Engineer: The target is a DUF411 domain-containing protein from Gemmatimonadota, possibly a single domain of it: MECPMRLRHPAFLATLLLPAVAVLGAWRHAPAPEAPPVLRVVKSATCGCCQAWADYMATQGFTVQVENREEWTALRRANGVTRELESCHTAFVDGIVVEGHVPADLVKKVLREKPKGVKGLSAPGMPRGSPGMEGPIKDRYTVYTFDAKGVKTPYAIR

The starting design is an 84-residue minibinder: DIEGEDLDNLDFEDVGRVLLLVKKGIKKPEKLFKDFRYYSDKHQWLSRFADDEEFEKEIEEYVREAREFLKKYRRYLREKRRNQ

A model of the two together, with the target as the first chain:
Amino acid sequence: MECPMRLRHPAFLATLLLPAVAVLGAWRHAPAPEAPPVLRVVKSATCGCCQAWADYMATQGFTVQVENREEWTALRRANGVTRELESCHTAFVDGIVVEGHVPADLVKKVLREKPKGVKGLSAPGMPRGSPGMEGPIKDRYTVYTFDAKGVKTPYAIR
Amino acid sequence: DIEGEDLDNLDFEDVGRVLLLVKKGIKKPEKLFKDFRYYSDKHQWLSRFADDEEFEKEIEEYVREAREFLKKYRRYLREKRRNQ
């Protein structure tokens, strides 16, 4: 009754390691932490509302990088931002163009859904009450999606 | 000094000039600072289209609104001085 050594066989030890592989596989199903999306904002150095929008986007989970320029019309046109889509600043995040004071929830929705043919979002002009444009007056405004050719489609009213 | 300005007759360029006078006089954020920032930044943006006929109506509307804001701001400053 003094030699139960056969229960220590290496084959049983190798079999016990198979559950550890399954546990590691379960960890691979856990959502990996995504790096915060990098939002590059092109604006005039003197635009206070543009900076306020950039700051707002930082509070919304974006890593914001500001690039000040005096002129970037060629960059706008190369990215589908036509004259009627223009606002005071142009931003870029994960291959999506964001022109103007677009609410963060709409930017996040487009990034999450990746709708086909969408190059970007625009809130044209400078609507009062949009993010970075807060004050006593709230304008109703349309946020558009647009394609690489600048063809716009109404997306949301705010 | 905004006190000497004829705020009823400012054109687009005059509005820009008077907004700069107001900015230079601001020592601390005023109650109307967000409205001031709005009109100042919108002036810079609209200046890109000053010779563009498609923006003429928007510039005219902006000028009317900016005149009313500047009048409101001047009244605020006058009341602030009287209550000191």

Where do they meet?

Analyst: Mostly along the binder's second helix. It faces the target's Thr46 to Cys49 stretch, loops bearing Glu86 to Cys88 and Gly125 to Met133, and the helical Arg83. All structures and changes in binding here come from computation, not measurement. Each mutant is built on and compared with the template, the best binder so far.

Engineer: Does the mutant with Asp35→Trp and Tyr39→Trp hold the target more tightly?

Analyst: Seemingly not; its predicted grip loosens greatly. In the template, Asp35 rests against the target's Pro136 and Tyr39 grazes its Arg128. The mutant has no reliable placement on the target. Bulky indole rings may crowd this edge, but neither can be blamed separately.

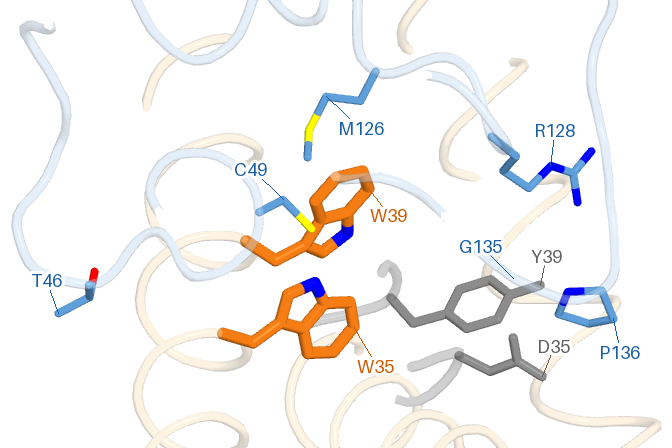
Asp35→Trp and Tyr39→Trp on the template's pose near the target's Arg128 and Pro136, with old side chains gray, new ones orange and target residues blue. Dashes in these pictures mark polar contacts in a single prediction; the description keeps to bonds found in a majority of the models.

Engineer: Should I prioritize Arg37→Phe with Asp41→Val?

Analyst: No, predicted binding falls sharply. Arg37 lies against the target's Gly48, and Asp41 hydrogen-bonds to the target backbone at Gly48 and Cys49. The mutant's position is uncertain, but valine's side chain cannot form those bonds, a plausible cost.

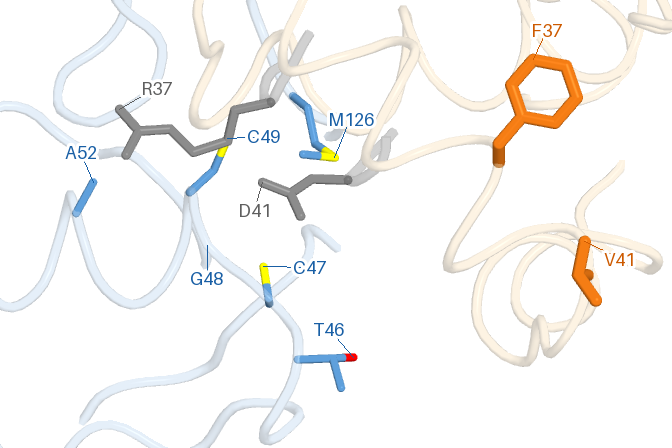
Arg37→Phe and Asp41→Val on the template's pose, beside the target's Gly48 and Cys49.

Engineer: Weaker or stronger: the binder with Asp41→Ile and Phe55→Tyr?

Analyst: Much weaker, by prediction, with no dependable pose. Phe55, on the third helix, leans on the target's Arg83, and tyrosine keeps its ring. I suspect isoleucine more: the target's Gly48 and Cys49 begin a helix, where exposed backbone amides suit a carboxylate and get nothing from a hydrocarbon.

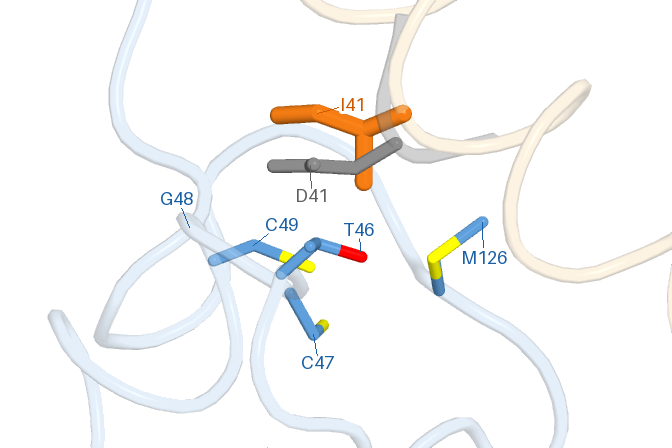
Asp41→Ile beside the target's Cys47, Gly48 and Cys49.

Engineer: Would a mutant with Asp35→Asn, Tyr39→Met and Gln44→Tyr lose grip?

Analyst: Yes, its modelled grip loosens greatly. Gln44 hydrogen-bonds to the target's Thr46, and a rigid ring may fit that spot poorly. The contacts with the target's Pro136 and Arg128 could suffer too. Without a trustworthy pose, the cause stays open.

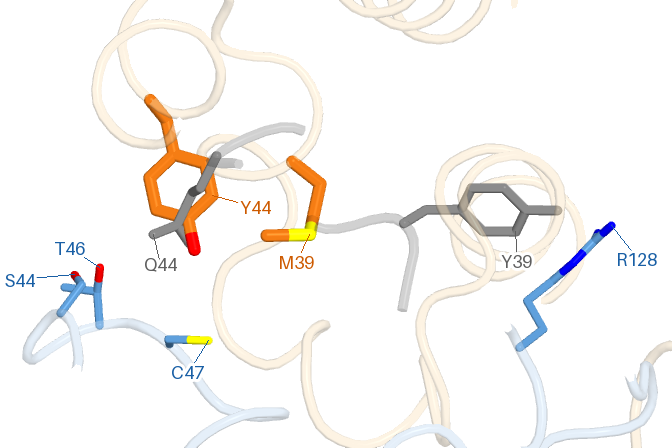
Gln44→Tyr and Tyr39→Met on the template's pose, with the target's Ser44, Thr46 and Arg128.

Engineer: Should I expect Gln44→Leu with Trp45→Tyr to leave binding intact, or change it?

Analyst: Change it, much for the better in the prediction. Leu44 gives up the hydrogen bond and only brushes the target's Ser44 and Thr46. Tyr45 keeps tryptophan's packing against the target's Ser87, Gly125 and Met126, but loses the Cys88 contact and the bond to Ser87's backbone. The binder's Arg48 now bonds to that backbone and its Phe49 meets the target's Glu86, while Asp35 leaves Pro136. The smaller ring may let the helix settle closer, though the substitutions are not separated. This becomes the template.

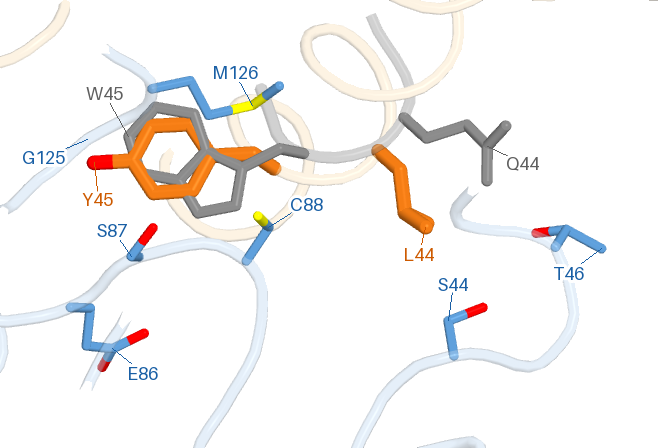
Gln44→Leu and Trp45→Tyr among the target's Thr46, Ser87, Gly125 and Met126.

Engineer: Is Phe49→His with Phe55→Tyr deleterious?

Analyst: Yes, strongly so in the model. Phe49 lies against the target's Arg83 and Glu86, whereas histidine only skims Glu86. Either ring at position 55 just grazes Arg83, so lost packing at position 49 is the likelier explanation.

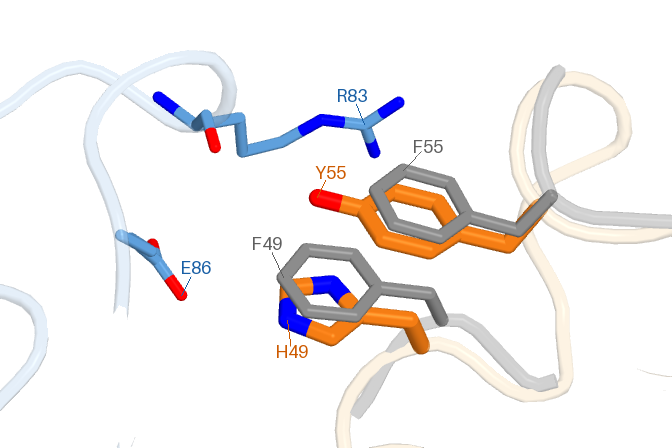
Phe49→His and Phe55→Tyr near the target's Arg83 and Glu86.

Engineer: Does the mutant with Tyr45→Lys, Phe55→Tyr and Glu65→Met hold on more tightly?

Analyst: Seemingly not; predicted binding is far weaker and the pose unresolved. Lysine puts a flexible, charged chain where a ring covered the target's Gly125 and Met126. Methionine cannot keep Glu65's salt bridge to the target's Arg128. Either could be costly.

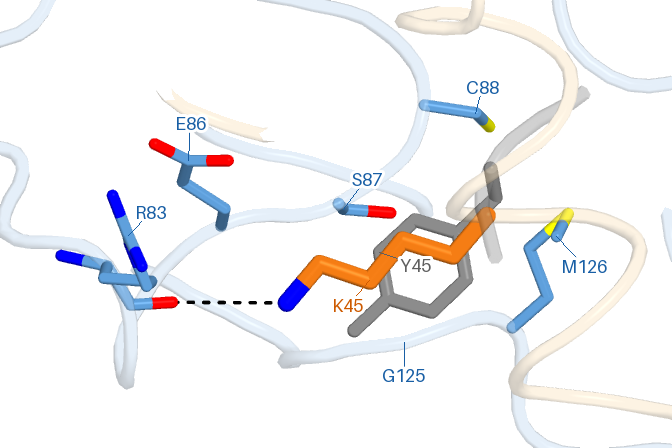
Tyr45→Lys beside the target's Ser87, Gly125 and Met126.

Engineer: Should I prioritize Tyr45→His with Phe49→Val?

Analyst: No, computed binding drops steeply, and no clear pose emerges. These positions sit a helical turn apart, covering the target from Arg83 and Glu86 across to Met126. Shrinking both probably leaves too little surface in contact.

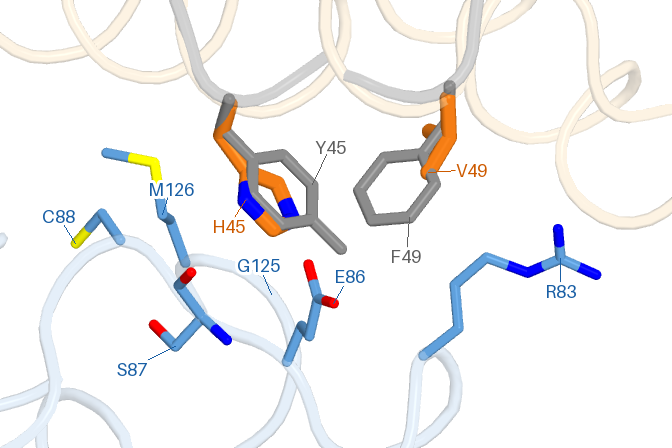
Tyr45→His and Phe49→Val facing the target's Arg83, Glu86, Ser87 and Met126.

Engineer: Weaker or stronger with Tyr38→Phe, Tyr45→Ala and Glu54→Tyr?

Analyst: Far weaker, as predicted, and its placement is unreliable. Tyr38, against the target's Arg128, loses only a hydroxyl. Alanine removes the whole ring at position 45, and Glu54's salt bridge to the target's Arg83 cannot survive as tyrosine. Those look like the larger losses.

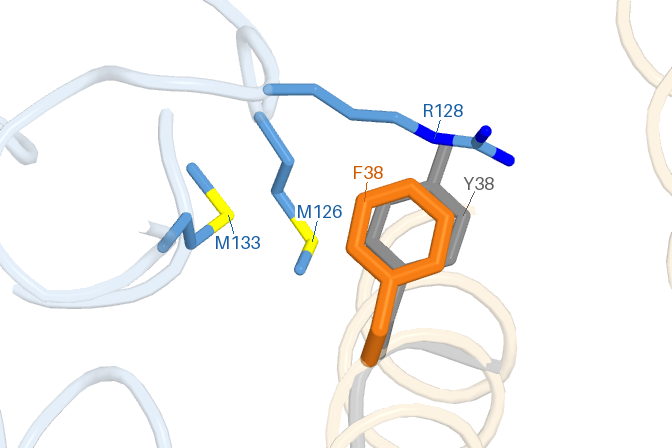
Tyr38→Phe on the template's pose, near the target's Met126, Arg128 and Met133.

Engineer: Would a mutant with Gly25→Arg, Leu44→Gln and Phe55→Tyr lose grip?

Analyst: No, its predicted grip tightens. The restored Gln44 hydrogen-bonds to the target's Ser44 and Thr46, which leucine only brushed, and the backbone of the binder's Arg48 gains a bond to the target's Arg83. Tyr55 lightly touches Arg83 and Glu84, while Arg25, on the first helix, makes no lasting contact. An amide meeting hydroxyls is a plausible reason, though not isolated. All three carry forward in the new template, so the earlier gain apparently did not depend on leucine.

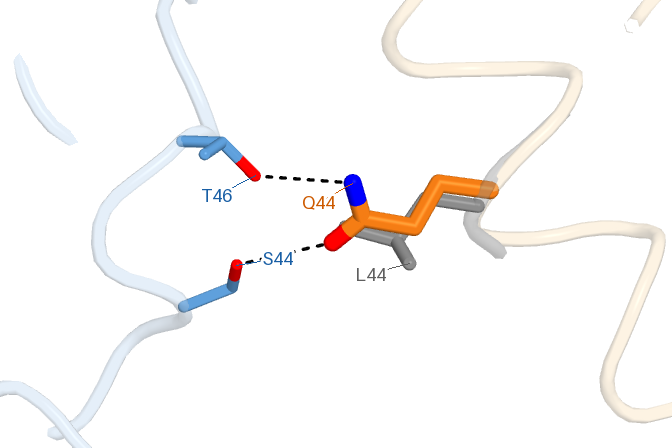
Leu44→Gln beside the target's Ser44 and Thr46.

Engineer: Do His43→Phe and Glu79→Arg leave binding intact, or change it?

Analyst: They change it for the worse, in the model. Neither position holds a contact with the target, before or after. The binder's Arg48 loses its backbone bond to the target's Arg83, but the contacts do not show why.

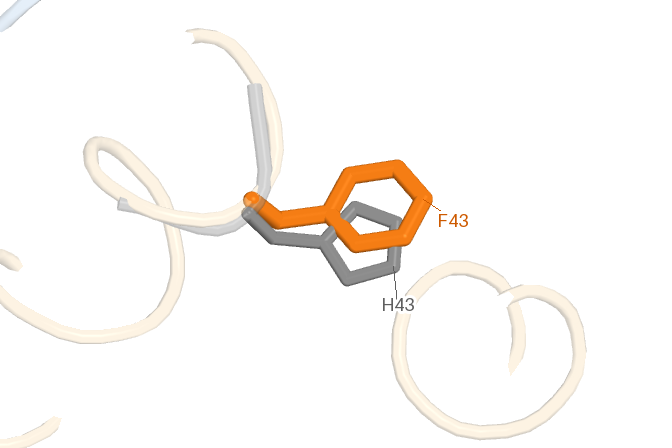
His43→Phe, with no target residue near enough to draw.

Engineer: Is Tyr45→Asn with Arg48→Gln deleterious?

Analyst: Yes, severely, by prediction, leaving no credible pose. Although close to the target's like-charged Arg76, Arg48 forms a salt bridge with Glu86 and bonds to Ser87's backbone. Glutamine lacks its charge and reach, and asparagine cannot replace the ring at position 45. Both may contribute.

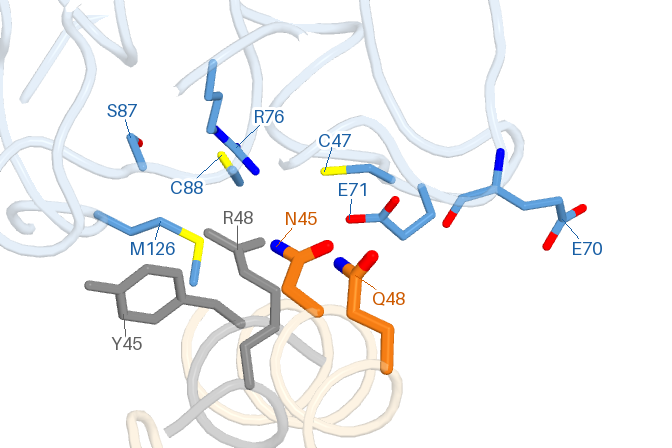
Tyr45→Asn and Arg48→Gln near the target's Arg76, Ser87 and Met126.

Engineer: Does the mutant with Arg48→Pro, Tyr55→Met and Val63→Ile hold on more tightly?

Analyst: Seemingly not; its computed grip is far looser and its position doubtful. Tyr55 has only light contact with the target, and Val63 nothing steady. Proline is the main suspect, since it removes the salt bridge to the target's Glu86 and tends to disrupt helices.

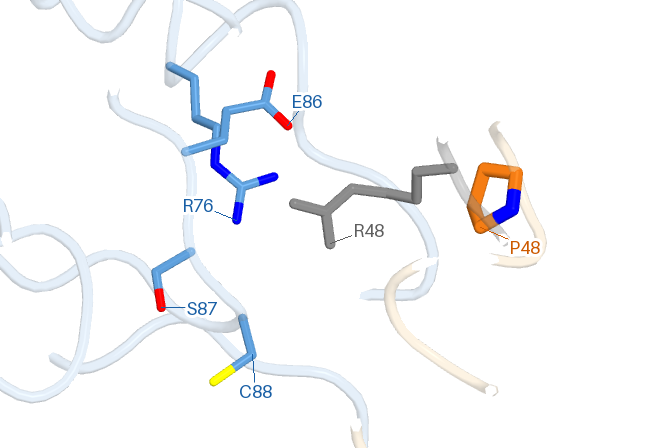
Arg48→Pro beside the target's Arg76, Glu86 and Ser87.

Engineer: Should I prioritize Leu20→Ala, Pro29→Asp and His43→Phe?

Analyst: No particular reason; predicted binding is about the same. None of these positions engages the target steadily, before or after. Arg48's backbone bond to the target's Arg83 disappears again, so neither that loss nor Phe43 seems enough to explain the earlier decline. The template stays.

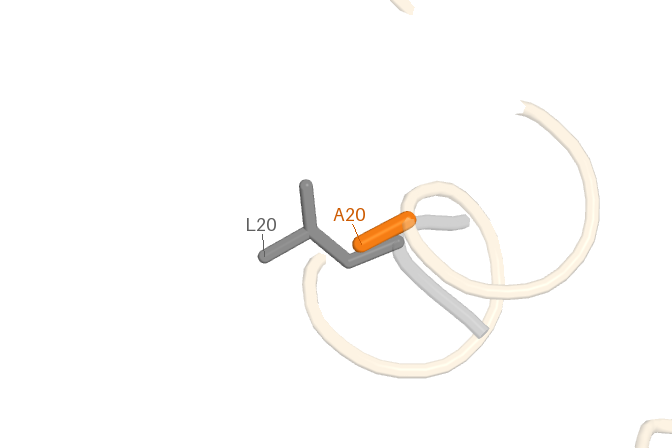
Leu20→Ala, with no target residue within drawing range.

Engineer: Weaker or stronger with Tyr45→Met and Glu65→Ala?

Analyst: Much weaker in the prediction. Methionine keeps tyrosine's partners, the target's Ser87, Gly125 and Met126, and adds Cys88. Alanine loses the salt bridge to the target's Arg128. That may be the cost, or a flexible chain may fill the space less well than a ring.

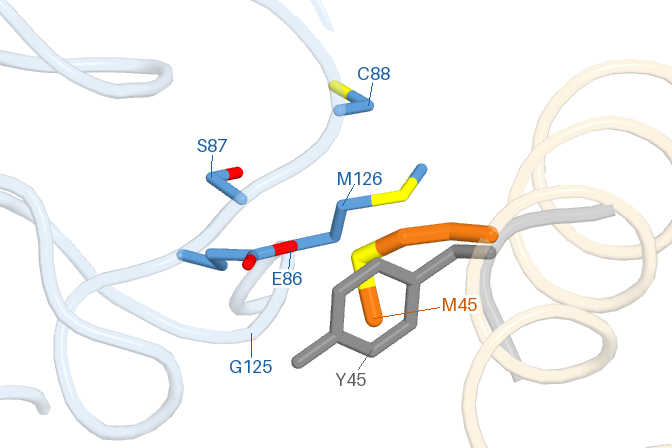
Tyr45→Met against the target's Ser87, Cys88, Gly125 and Met126.

Engineer: Would a mutant with Asp41→Met and Tyr55→Gln lose grip?

Analyst: Yes, a large loss is predicted, with no settled pose. Tyr55 only skims the target's Arg83 and Glu84, whereas Asp41 nestles against Cys47 and Cys49 and bonds to the backbone there. Methionine, like valine and isoleucine, is a poor stand-in for a carboxylate, which may explain all three results.

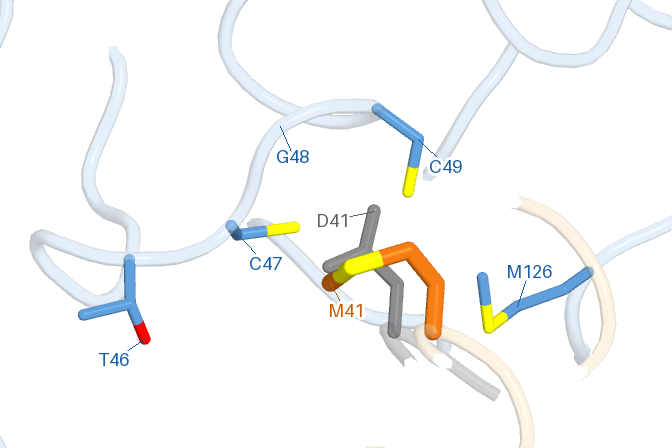
Asp41→Met beside the target's Cys47, Gly48 and Cys49.

Engineer: Should I expect Lys42→Glu with Asp52→Met to leave binding intact?

Analyst: Expect a change, much for the worse. Lys42 lies along the target's Met126, while glutamate only grazes Met126 and Met133. In the binder's loop, Met52 still touches the target's Arg83 but forfeits aspartate's salt bridge. Thinner packing and a lost charge pair could both matter.

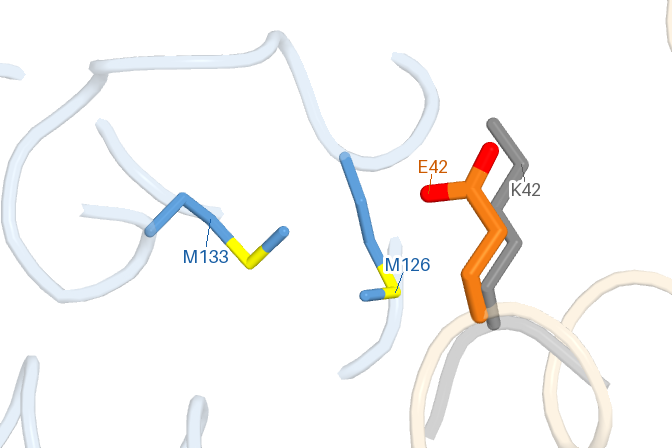
Lys42→Glu near the target's Met126 and Met133.

Engineer: Which design comes out best overall?

Analyst: The one carrying Gly25→Arg, Trp45→Tyr and Phe55→Tyr relative to the start. Its modelled interface is confident, and it is predicted to bind far better than the starting design: DIEGEDLDNLDFEDVGRVLLLVKKRIKKPEKLFKDFRYYSDKHQYLSRFADDEEYEKEIEEYVREAREFLKKYRRYLREKRRNQ

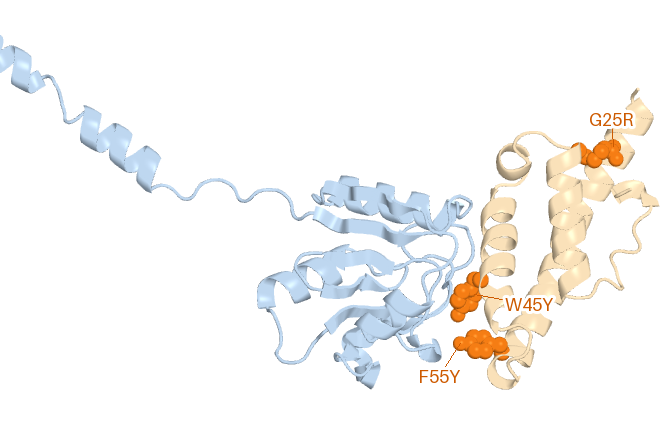
The final complex, target pale blue and binder pale orange, with side chains that differ from the start as orange spheres.

Engineer: What does this target want from a binder?

Analyst: The predictions favor a helix with aspartate at position 41 for the target's Gly48 and Cys49 backbone, glutamine at 44 for its Ser44 and Thr46, and tyrosine at 45 over its Ser87, Gly125 and Met126. Arg48 on the binder pairs with the target's Glu86, and Phe49 covers Arg83 and Glu86. Around this core, the binder's Arg37, Tyr38 and Lys42 add packing, while Asp52 and Glu65 offer negative charges to the target's Arg83 and Arg128.

They disfavor hydrophobic residues at 41, smaller or flexible replacements for the rings at 45 and 49, and giving up Arg48 or the acidic partners of the target's arginines. Since every substitution comes with others, these preferences are inferences, best supported at positions 41 and 45, where several different mutants agree.